Side-chain preferences of a nanobody modelled against a CPCC domain protein

The target was a cysteine-rich CPCC domain-containing protein from Macrococcus, or possibly one domain of it: MYQCLVCGFSFLEEQPYDKDYVGSFEICGCCGFQYGYDDYDRPDINYKQLSKEEAVMLSHKIYREEWRQQGFPVFDPSLFDKRDLLNCCLSVVSMNEHLKKRGLL

The starting binder was a nanobody of 126 residues: QVQLVESGGGLVQAGGSLRLSCAASGRTSGIFIIGWYRQAPGKQRELVAAINDRGIAKYGDFVKGRFTISRGNAKNTVYLQMNSLSVEDTAVYYCAAADMSYRSRRALGPDGMSYWGQGTQVTVSS

Predicted structure:
Amino acid sequence: MYQCLVCGFSFLEEQPYDKDYVGSFEICGCCGFQYGYDDYDRPDINYKQLSKEEAVMLSHKIYREEWRQQGFPVFDPSLFDKRDLLNCCLSVVSMNEHLKKRGLL
Amino acid sequence: QVQLVESGGGLVQAGGSLRLSCAASGRTSGIFIIGWYRQAPGKQRELVAAINDRGIAKYGDFVKGRFTISRGNAKNTVYLQMNSLSVEDTAVYYCAAADMSYRSRRALGPDGMSYWGQGTQVTVSS
């Protein structure tokens, strides 16, 4: 129902964040980003120098690039047609187009 | 295997406070979320509070700032401080934990928790 802020697919059943940027604890079935977990305590983010919004947005950008470098592994392959997956990963060509269309690449 | 043991339940007057404890034992290295659920007679089990191994806490909407979840020093124990209790808080309170090896998309949903305690009764009298 809700769009994932990392991969752009609408597999989230809950809003990613409340008004205070507390994550839902939901895991995106596509990219595997867990809200309230993968956006916090990252060693490559200086949380003291950023607002809550800036920090979570930066975490999404970093996770997305890591996910892309791993070849777009899918957390829950049952969400996709088997023909769209190779070894539980999405096509690099298709995903680069998907992300570009959504302003995420 | 992980075992979860609740303590601290009991009878309390409305407006009062209780502190619940949950101790996890066994192979706990994969546990990344521990929390509290409650179930009143004839109702569905509902989230009260959960805290992950990053220290981020999430609360059920009915909590409205009255309860606080926290971790103990060893991180194998969590506490639920319950203040301003009312009759509607009467329920069995269960400790539950999610294991990284068996992650569900909805970690806080009905199928997201890997381990459950036996429950501790909280009864709030008027």
């Amino acid at each position: 129902m809700y769009q994932c802020l990392v991969c752009g697919f609408s597999f989230l059943e809950e809003q990613p964040y409340d008004k205070d940027y507390v994550g839902s604890f939901e895991i995106c079935g596509c990219c595997g980003f867990q809200y309230g977990y993968d956006d916090y305590d990252r060693p490559d983010i200086n949380y003291k120098q950023l607002s809550k919004e800036e920090a979570v947005m930066l975490s999404h950008k970093i996770y997305r690039e890591e996910w892309r470098q791993q070849g777009f592994p899918v957390f829950d392959p049952s969400l996709f047609d088997k023909r769209d997956l190779l070894n539980c990963c999405l096509s690099v060509v298709s995903m680069n187009e998907h992300l570009k269309k959504r302003g995420l690449l | 295997q992980v075992q979860l043991v609740e303590s601290g339940g009991g009878l309390v007057q409305a407006g009062g406070s209780l502190r619940l404890s949950c101790a996890a034992s066994g192979r706990t290295s994969g546990i990344f979320i521990i929390g509290w659920y409650r179930q009143a007679p004839g109702k569905q089990r509902e989230l009260v509070a959960a805290i992950n191994d990053r220290g981020i806490a999430k609360y059920g909407d009915f909590v409205k700032g009255r309860f606080t979840i926290s971790r103990g020093n060893a991180k194998n124990t969590v506490y639920l401080q319950m203040n301003s209790l009312s009759v509607e808080d009467t329920a069995v309170y269960y400790c539950a934990a999610a294991d990284m090896s068996y992650r569900s998309r909805r970690a806080l949903g009905p199928d997201g928790m890997s381990y459950w305690g036996q429950g501790t009764q909280v009864t709030v009298s008027s």

The site comprised target strand residues including F25, I27 and Q34, loop residues including E13, G36, Y37, Y40, D41 and F75, and the helical L79. It thus presented aromatic and aliphatic surface mixed with acidic groups, and all three binding loops of the nanobody (CDR1, CDR2 and CDR3) reached it. Numbering is sequential along each chain and follows no antibody scheme. Every structure and every judgement of binding came from computation, and none was measured.

The first round changed I to G at binder position 33, in CDR1, where the isoleucine grazed target F25 and Q34. The variant was a poorer predicted binder than the start and was set aside. It could not be placed reliably on the target, perhaps because glycine removed a hydrophobic side chain and loosened the loop.

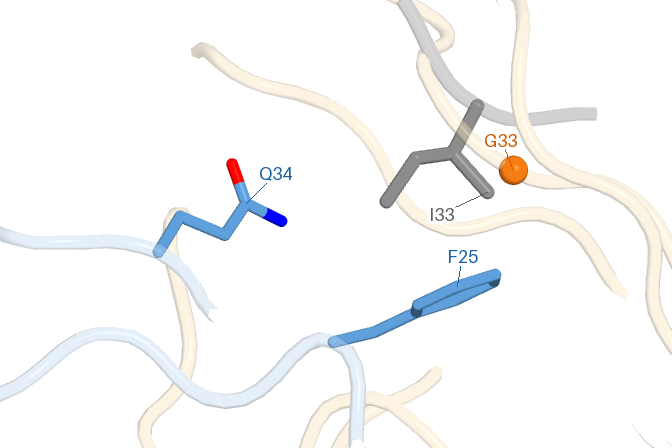
I to G at position 33 near target F25 and Q34, with the old side chain gray, the new residue orange and the target blue. Here and below, any dashes link polar atoms that lie close in one sampled model; the text goes by what most predictions agree on, which may be fewer bonds.

The second round combined R to L at position 54, in CDR2, with R to K at position 106, in CDR3. R54 had rested against target Y37, and R106 had formed a salt bridge with target E13. Together the mutations were expected to help, and this became the best design so far. L54 lay against target Y37, Y40 and D41, while K106 kept the salt bridge. Leucine may have suited the tyrosine rings better than a long charged chain did, but neither mutation was tested alone.

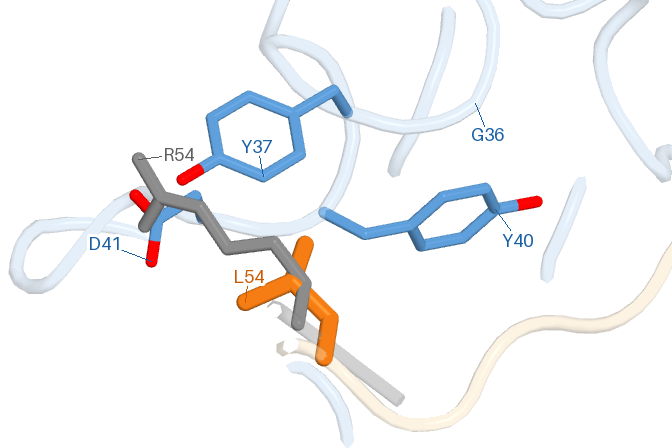
R to L at position 54, with target G36, Y37, Y40 and D41.

In that design binder I33 sat against target F25, and the next mutation was I to V at position 33. Predicted binding was far poorer, so isoleucine stayed. No dependable binding arrangement emerged. Valine is only one carbon smaller, which suggests that the full reach of isoleucine mattered beside the ring.

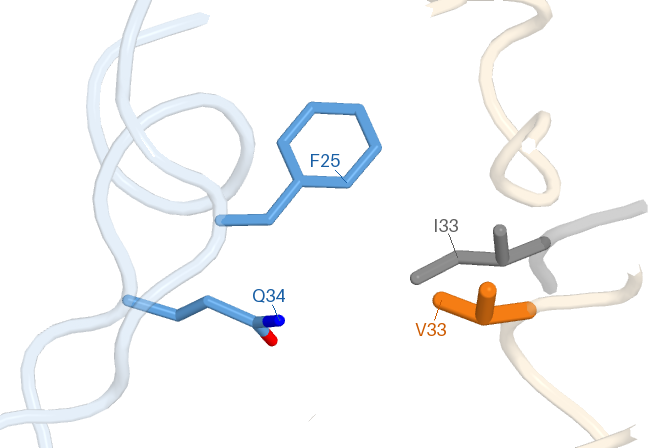
I to V at position 33, with target F25 and Q34.

Round four changed D to E at position 53, in CDR2, where the aspartate both touched target Y37 and hydrogen-bonded to it. This was expected to hurt greatly and was not kept. The model gave no trustworthy complex. Since the charge was unchanged, the extra methylene probably carried the carboxylate beyond the position that the hydrogen bond required.

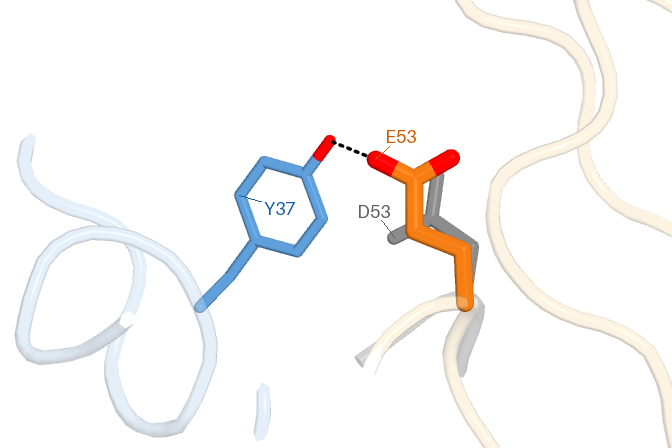
D to E at position 53, beside target Y37.

Further along CDR2, binder K58 lay against target S24 and F25. Changing K to Y at position 58 produced a much poorer predicted binder, which was dropped. Its placement on the target was uncertain. A flexible lysine can lay its carbon chain along an aromatic ring, and the broad, rigid tyrosine may not have fitted the same space.

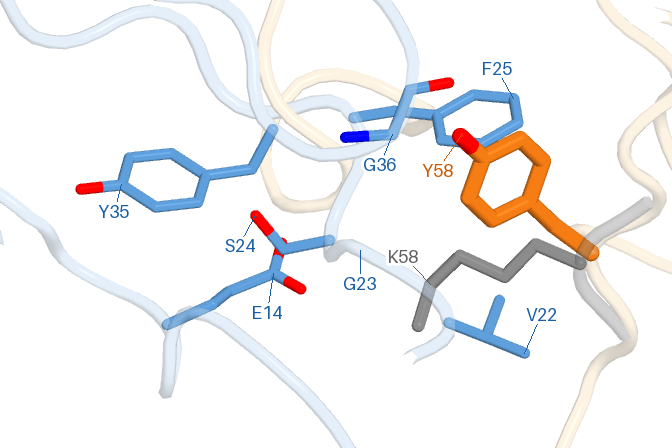
K to Y at position 58, laid onto the earlier design's pose, with target residues including S24 and F25.

Round six made two CDR3 mutations, S to W at position 104 and A to L at position 107. The serine had brushed target I27, and the alanine had only light contact with target F25 and Q34. The pair was expected to hurt severely and was discarded. No convincing complex was obtained. Both replacements added bulk close to the target, so crowding is plausible, although either could have been responsible.

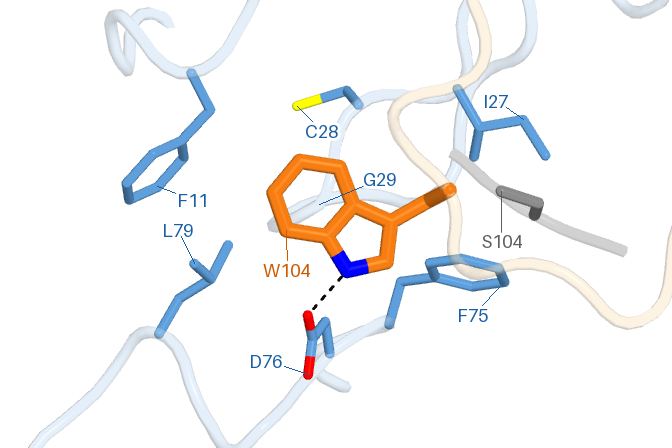
S to W at position 104, with target residues including I27, F75, D76 and L79.

Round seven changed I to N at position 33, the CDR1 residue resting on target F25. The result was a far poorer predicted binder, and isoleucine was again retained. The variant had no well-defined position on the target. Asparagine is close to isoleucine in size, but its polar amide was presumably a poor partner for a phenyl ring.

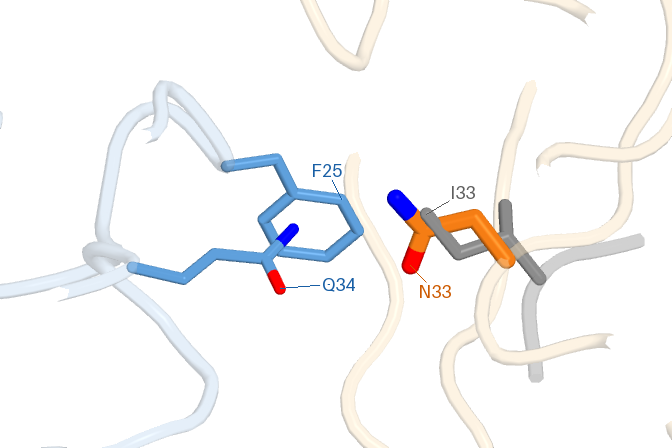
I to N at position 33, with target F25 and Q34.

In CDR3, binder R103 leaned on the hydrophobic target residues I27 and F75. The eighth round, R to L at position 103, was expected to hurt and was not carried forward. The new contacts could not be established. Although leucine is a natural match for such neighbors, the longer arginine may have spanned them better while leaving its charged tip in water.

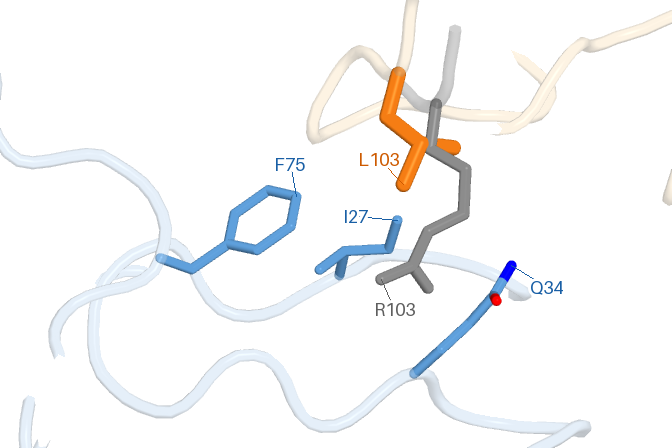
R to L at position 103, with target I27, Q34 and F75.

Next came L to Y at position 54, where the leucine contacted target Y37, Y40 and D41. This was a poorer predicted binder than the best design so far, so leucine remained. The modelled arrangement was unreliable. A compact aliphatic group may have nestled between the target's tyrosines more easily than a further ring could.

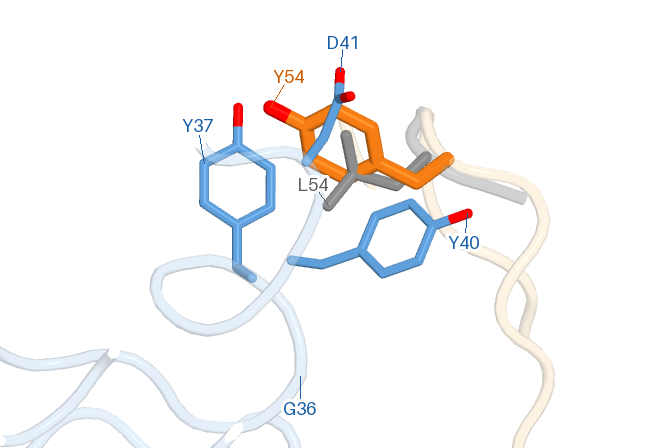
L to Y at position 54, with target G36, Y37, Y40 and D41.

Round ten changed N to F at position 52. This CDR2 asparagine touched target F25 and Y37 and made a hydrogen bond to the backbone of target G36. The mutation was expected to hurt badly and was rejected. The binder could no longer be positioned with confidence. Phenylalanine cannot make that hydrogen bond, and it was probably also too large for the space.

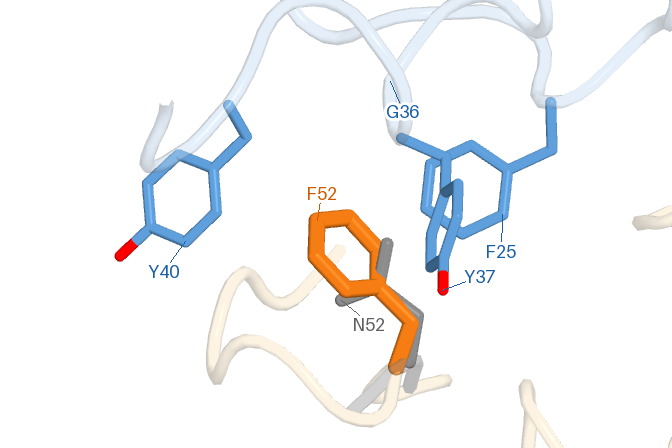
N to F at position 52, with target F25, G36, Y37 and Y40.

Round eleven changed I to M at position 34, a CDR1 residue with no consistent contact with the target. The variant was a better predicted binder and became the best design so far, now carrying M34, L54 and K106. Methionine made no consistent contact either, so the contacts do not explain the gain. An effect on the nanobody's internal packing is one possibility.

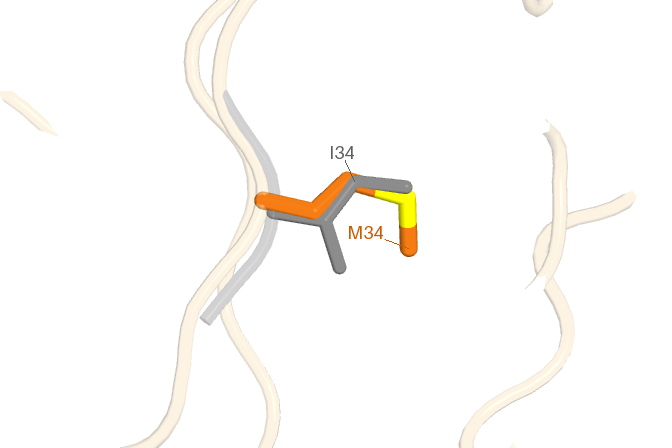
I to M at position 34, with no target residue near enough to be drawn.

Binder L108, in CDR3, was another residue lying against target F25. With L to P at position 108, predicted binding became far poorer, and the leucine was kept. No reliable complex was modelled. Proline offers less side-chain reach and restricts the backbone, so it may have both uncovered the ring and distorted the loop.

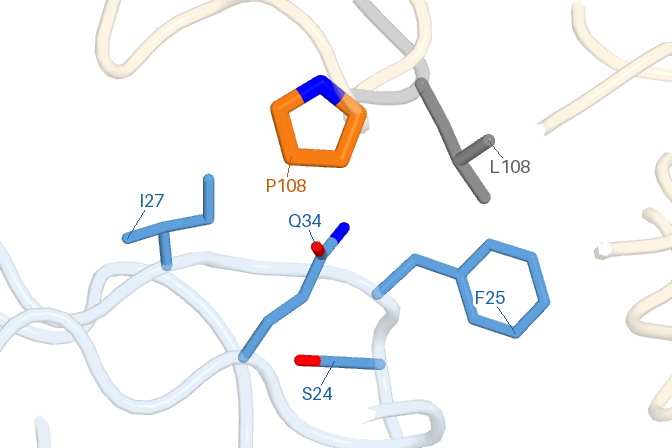
L to P at position 108, laid onto the earlier design's pose, with target S24, F25, I27 and Q34.

Round thirteen changed S to V at position 104, where the serine skimmed target I27. Predicted binding was essentially unchanged, and the best design so far kept its serine. Valine made only glancing contact with target I27 and F75. The position apparently accepted a modest hydrophobic group without burying enough of it to benefit.

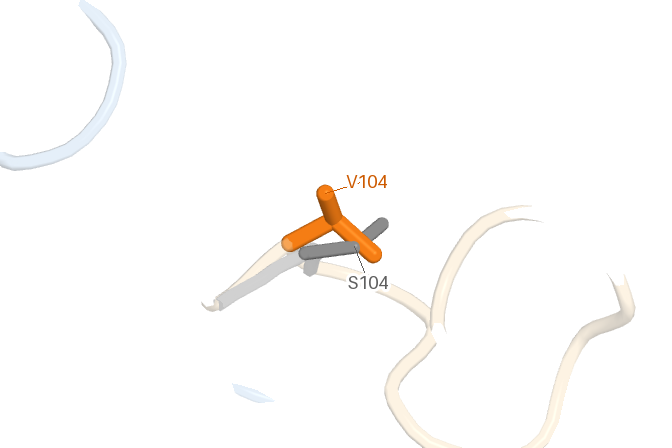
S to V at position 104, with no target residue near enough to be drawn.

The following round paired I to H at position 33 with K to Y at position 106. I33 had contacted target F25, and K106 had formed the salt bridge with target E13. This much poorer predicted binder was abandoned. Its binding geometry was unresolved. Histidine put a polar ring at a hydrophobic contact and tyrosine removed a positive charge, so either or both may have contributed.

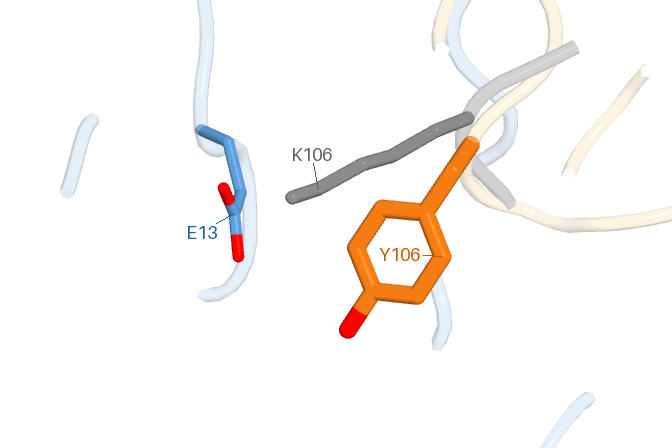
K to Y at position 106, beside target E13.

Round fifteen changed L to R at position 108, again replacing the leucine on target F25. It was expected to hurt greatly and was not adopted. The model found no credible placement. Arginine does not constrain the backbone as proline does, so the two results together suggest that the hydrophobic fit of leucine was itself important.

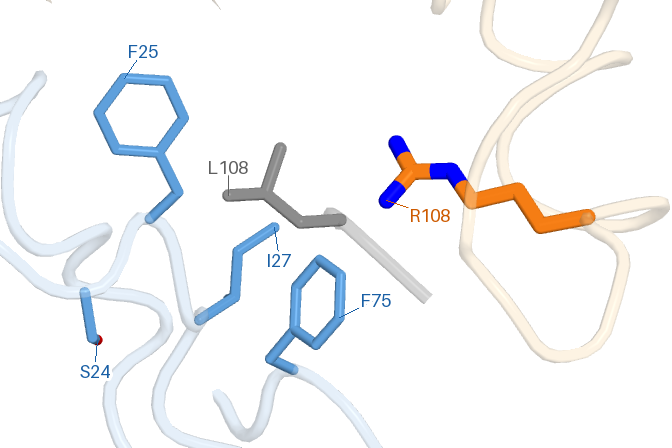
L to R at position 108, laid onto the earlier design's pose, with target S24, F25, I27 and F75.

In CDR1, binder F32 rested on target Y37, and round sixteen changed F to M at position 32. The variant was a far poorer predicted binder and went no further. Methionine still touched target Y37, but binder K58 lost its contact with target F25, and binder M100, in CDR3, lost its contact with target Y37. A rigid ring at position 32 may therefore have helped to seat the other loops.

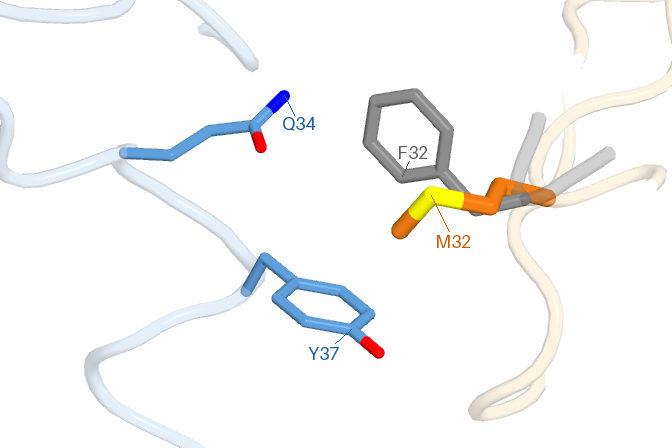
F to M at position 32, with target Q34 and Y37.

Round seventeen combined L to V at position 54 with R to Y at position 103. The leucine had touched target Y37, Y40 and D41, and the arginine target I27 and F75. The combination was expected to hurt severely, and neither mutation was kept. The complex was too uncertain to show new contacts. Valine may have fallen short of its neighbors, or tyrosine may have lacked arginine's flexible reach, but the effects could not be separated.

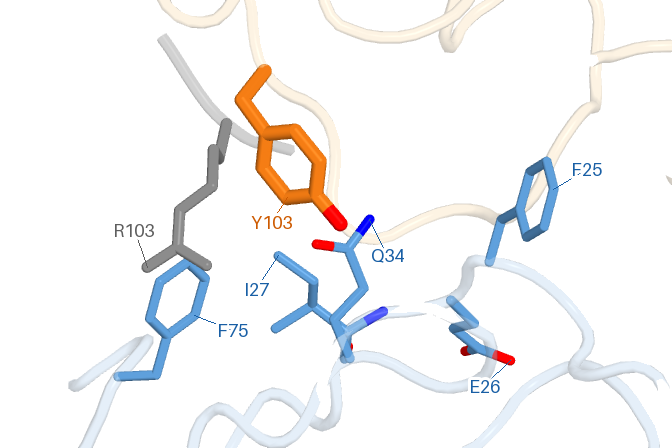
R to Y at position 103, with target F25, E26, I27, Q34 and F75.

Round eighteen changed F to Y at position 32, where the phenyl ring met target Y37. This gave a better predicted binder, which became the best design so far. Y32 preserved that contact and also lay against target Q34, forming a hydrogen bond to it. The likely advantage was a hydroxyl that reached a polar partner while the aromatic ring was retained.

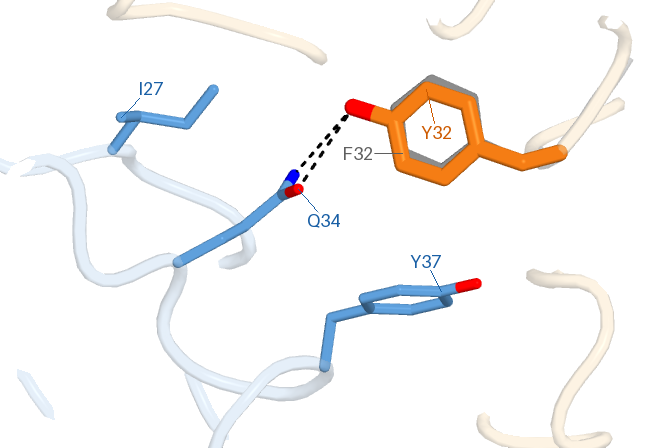
F to Y at position 32, with target I27, Q34 and Y37.

On that background, N to M at position 52 replaced the asparagine that touched target F25 and Y37 and hydrogen-bonded to the target G36 backbone. Predicted binding was far poorer, so asparagine stayed. Methionine contacted target F25, Q34, G36 and Y37 but lacked the hydrogen bond, and binder D53 lost both its packing and its hydrogen bond with target Y37. As with phenylalanine, added hydrophobic bulk apparently could not replace a precise polar fit.

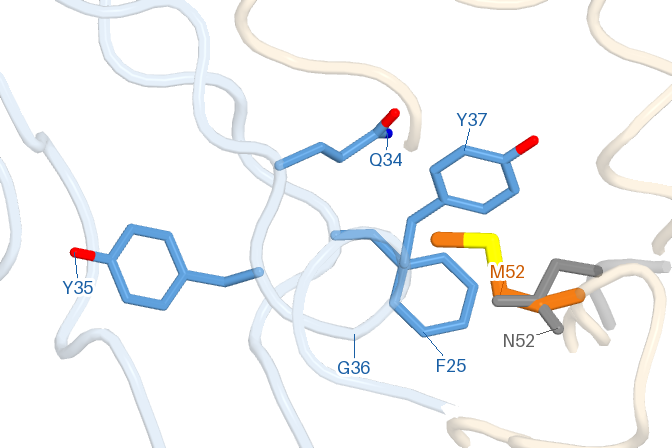
N to M at position 52, with target F25, Q34, Y35, G36 and Y37.

The best design overall came from round eighteen and was a far better predicted binder than the start, with a confidently modelled interface. It carried F to Y at position 32, I to M at position 34, R to L at position 54 and R to K at position 106.

Its sequence was: QVQLVESGGGLVQAGGSLRLSCAASGRTSGIYIMGWYRQAPGKQRELVAAINDLGIAKYGDFVKGRFTISRGNAKNTVYLQMNSLSVEDTAVYYCAAADMSYRSRKALGPDGMSYWGQGTQVTVSS

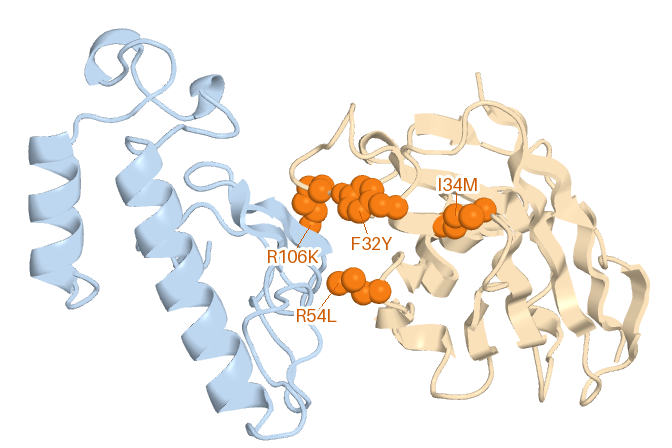
The whole final complex, with the target pale blue, the binder pale orange and the side chains that differ from the start as orange spheres.

Overall, the predictions favored a binder that fitted closely around target F25 and Y37. Around F25 they favored the aliphatic binder residues I33 and L108 and the flexible K58. Around Y37 they favored a hydroxyl-bearing ring at position 32 that also reached target Q34, and the short hydrogen-bonding side chains N52 and D53. Leucine suited position 54, although its gain was seen only together with K106, whose salt bridge to target E13 was not among the final contacts. Arginine was preferred at position 103, across target I27 and F75, and methionine at position 34, without steady contact. Binder I56, M100 and R105 also carried the interface, with R105 pairing its backbone with that of target I27, but they were never varied.

The predictions disfavored smaller or polar residues at position 33, proline or arginine at 108, loss of the ring at 32, hydrophobic bulk at 52, a longer acid at 53, tyrosine at 54 or 58, and large side chains at 104 and 107 together. On this aromatic surface they favored side chains of matching length and shape, with the hydrogen bonds to target G36 and Y37 intact, over a simple increase in hydrophobic area.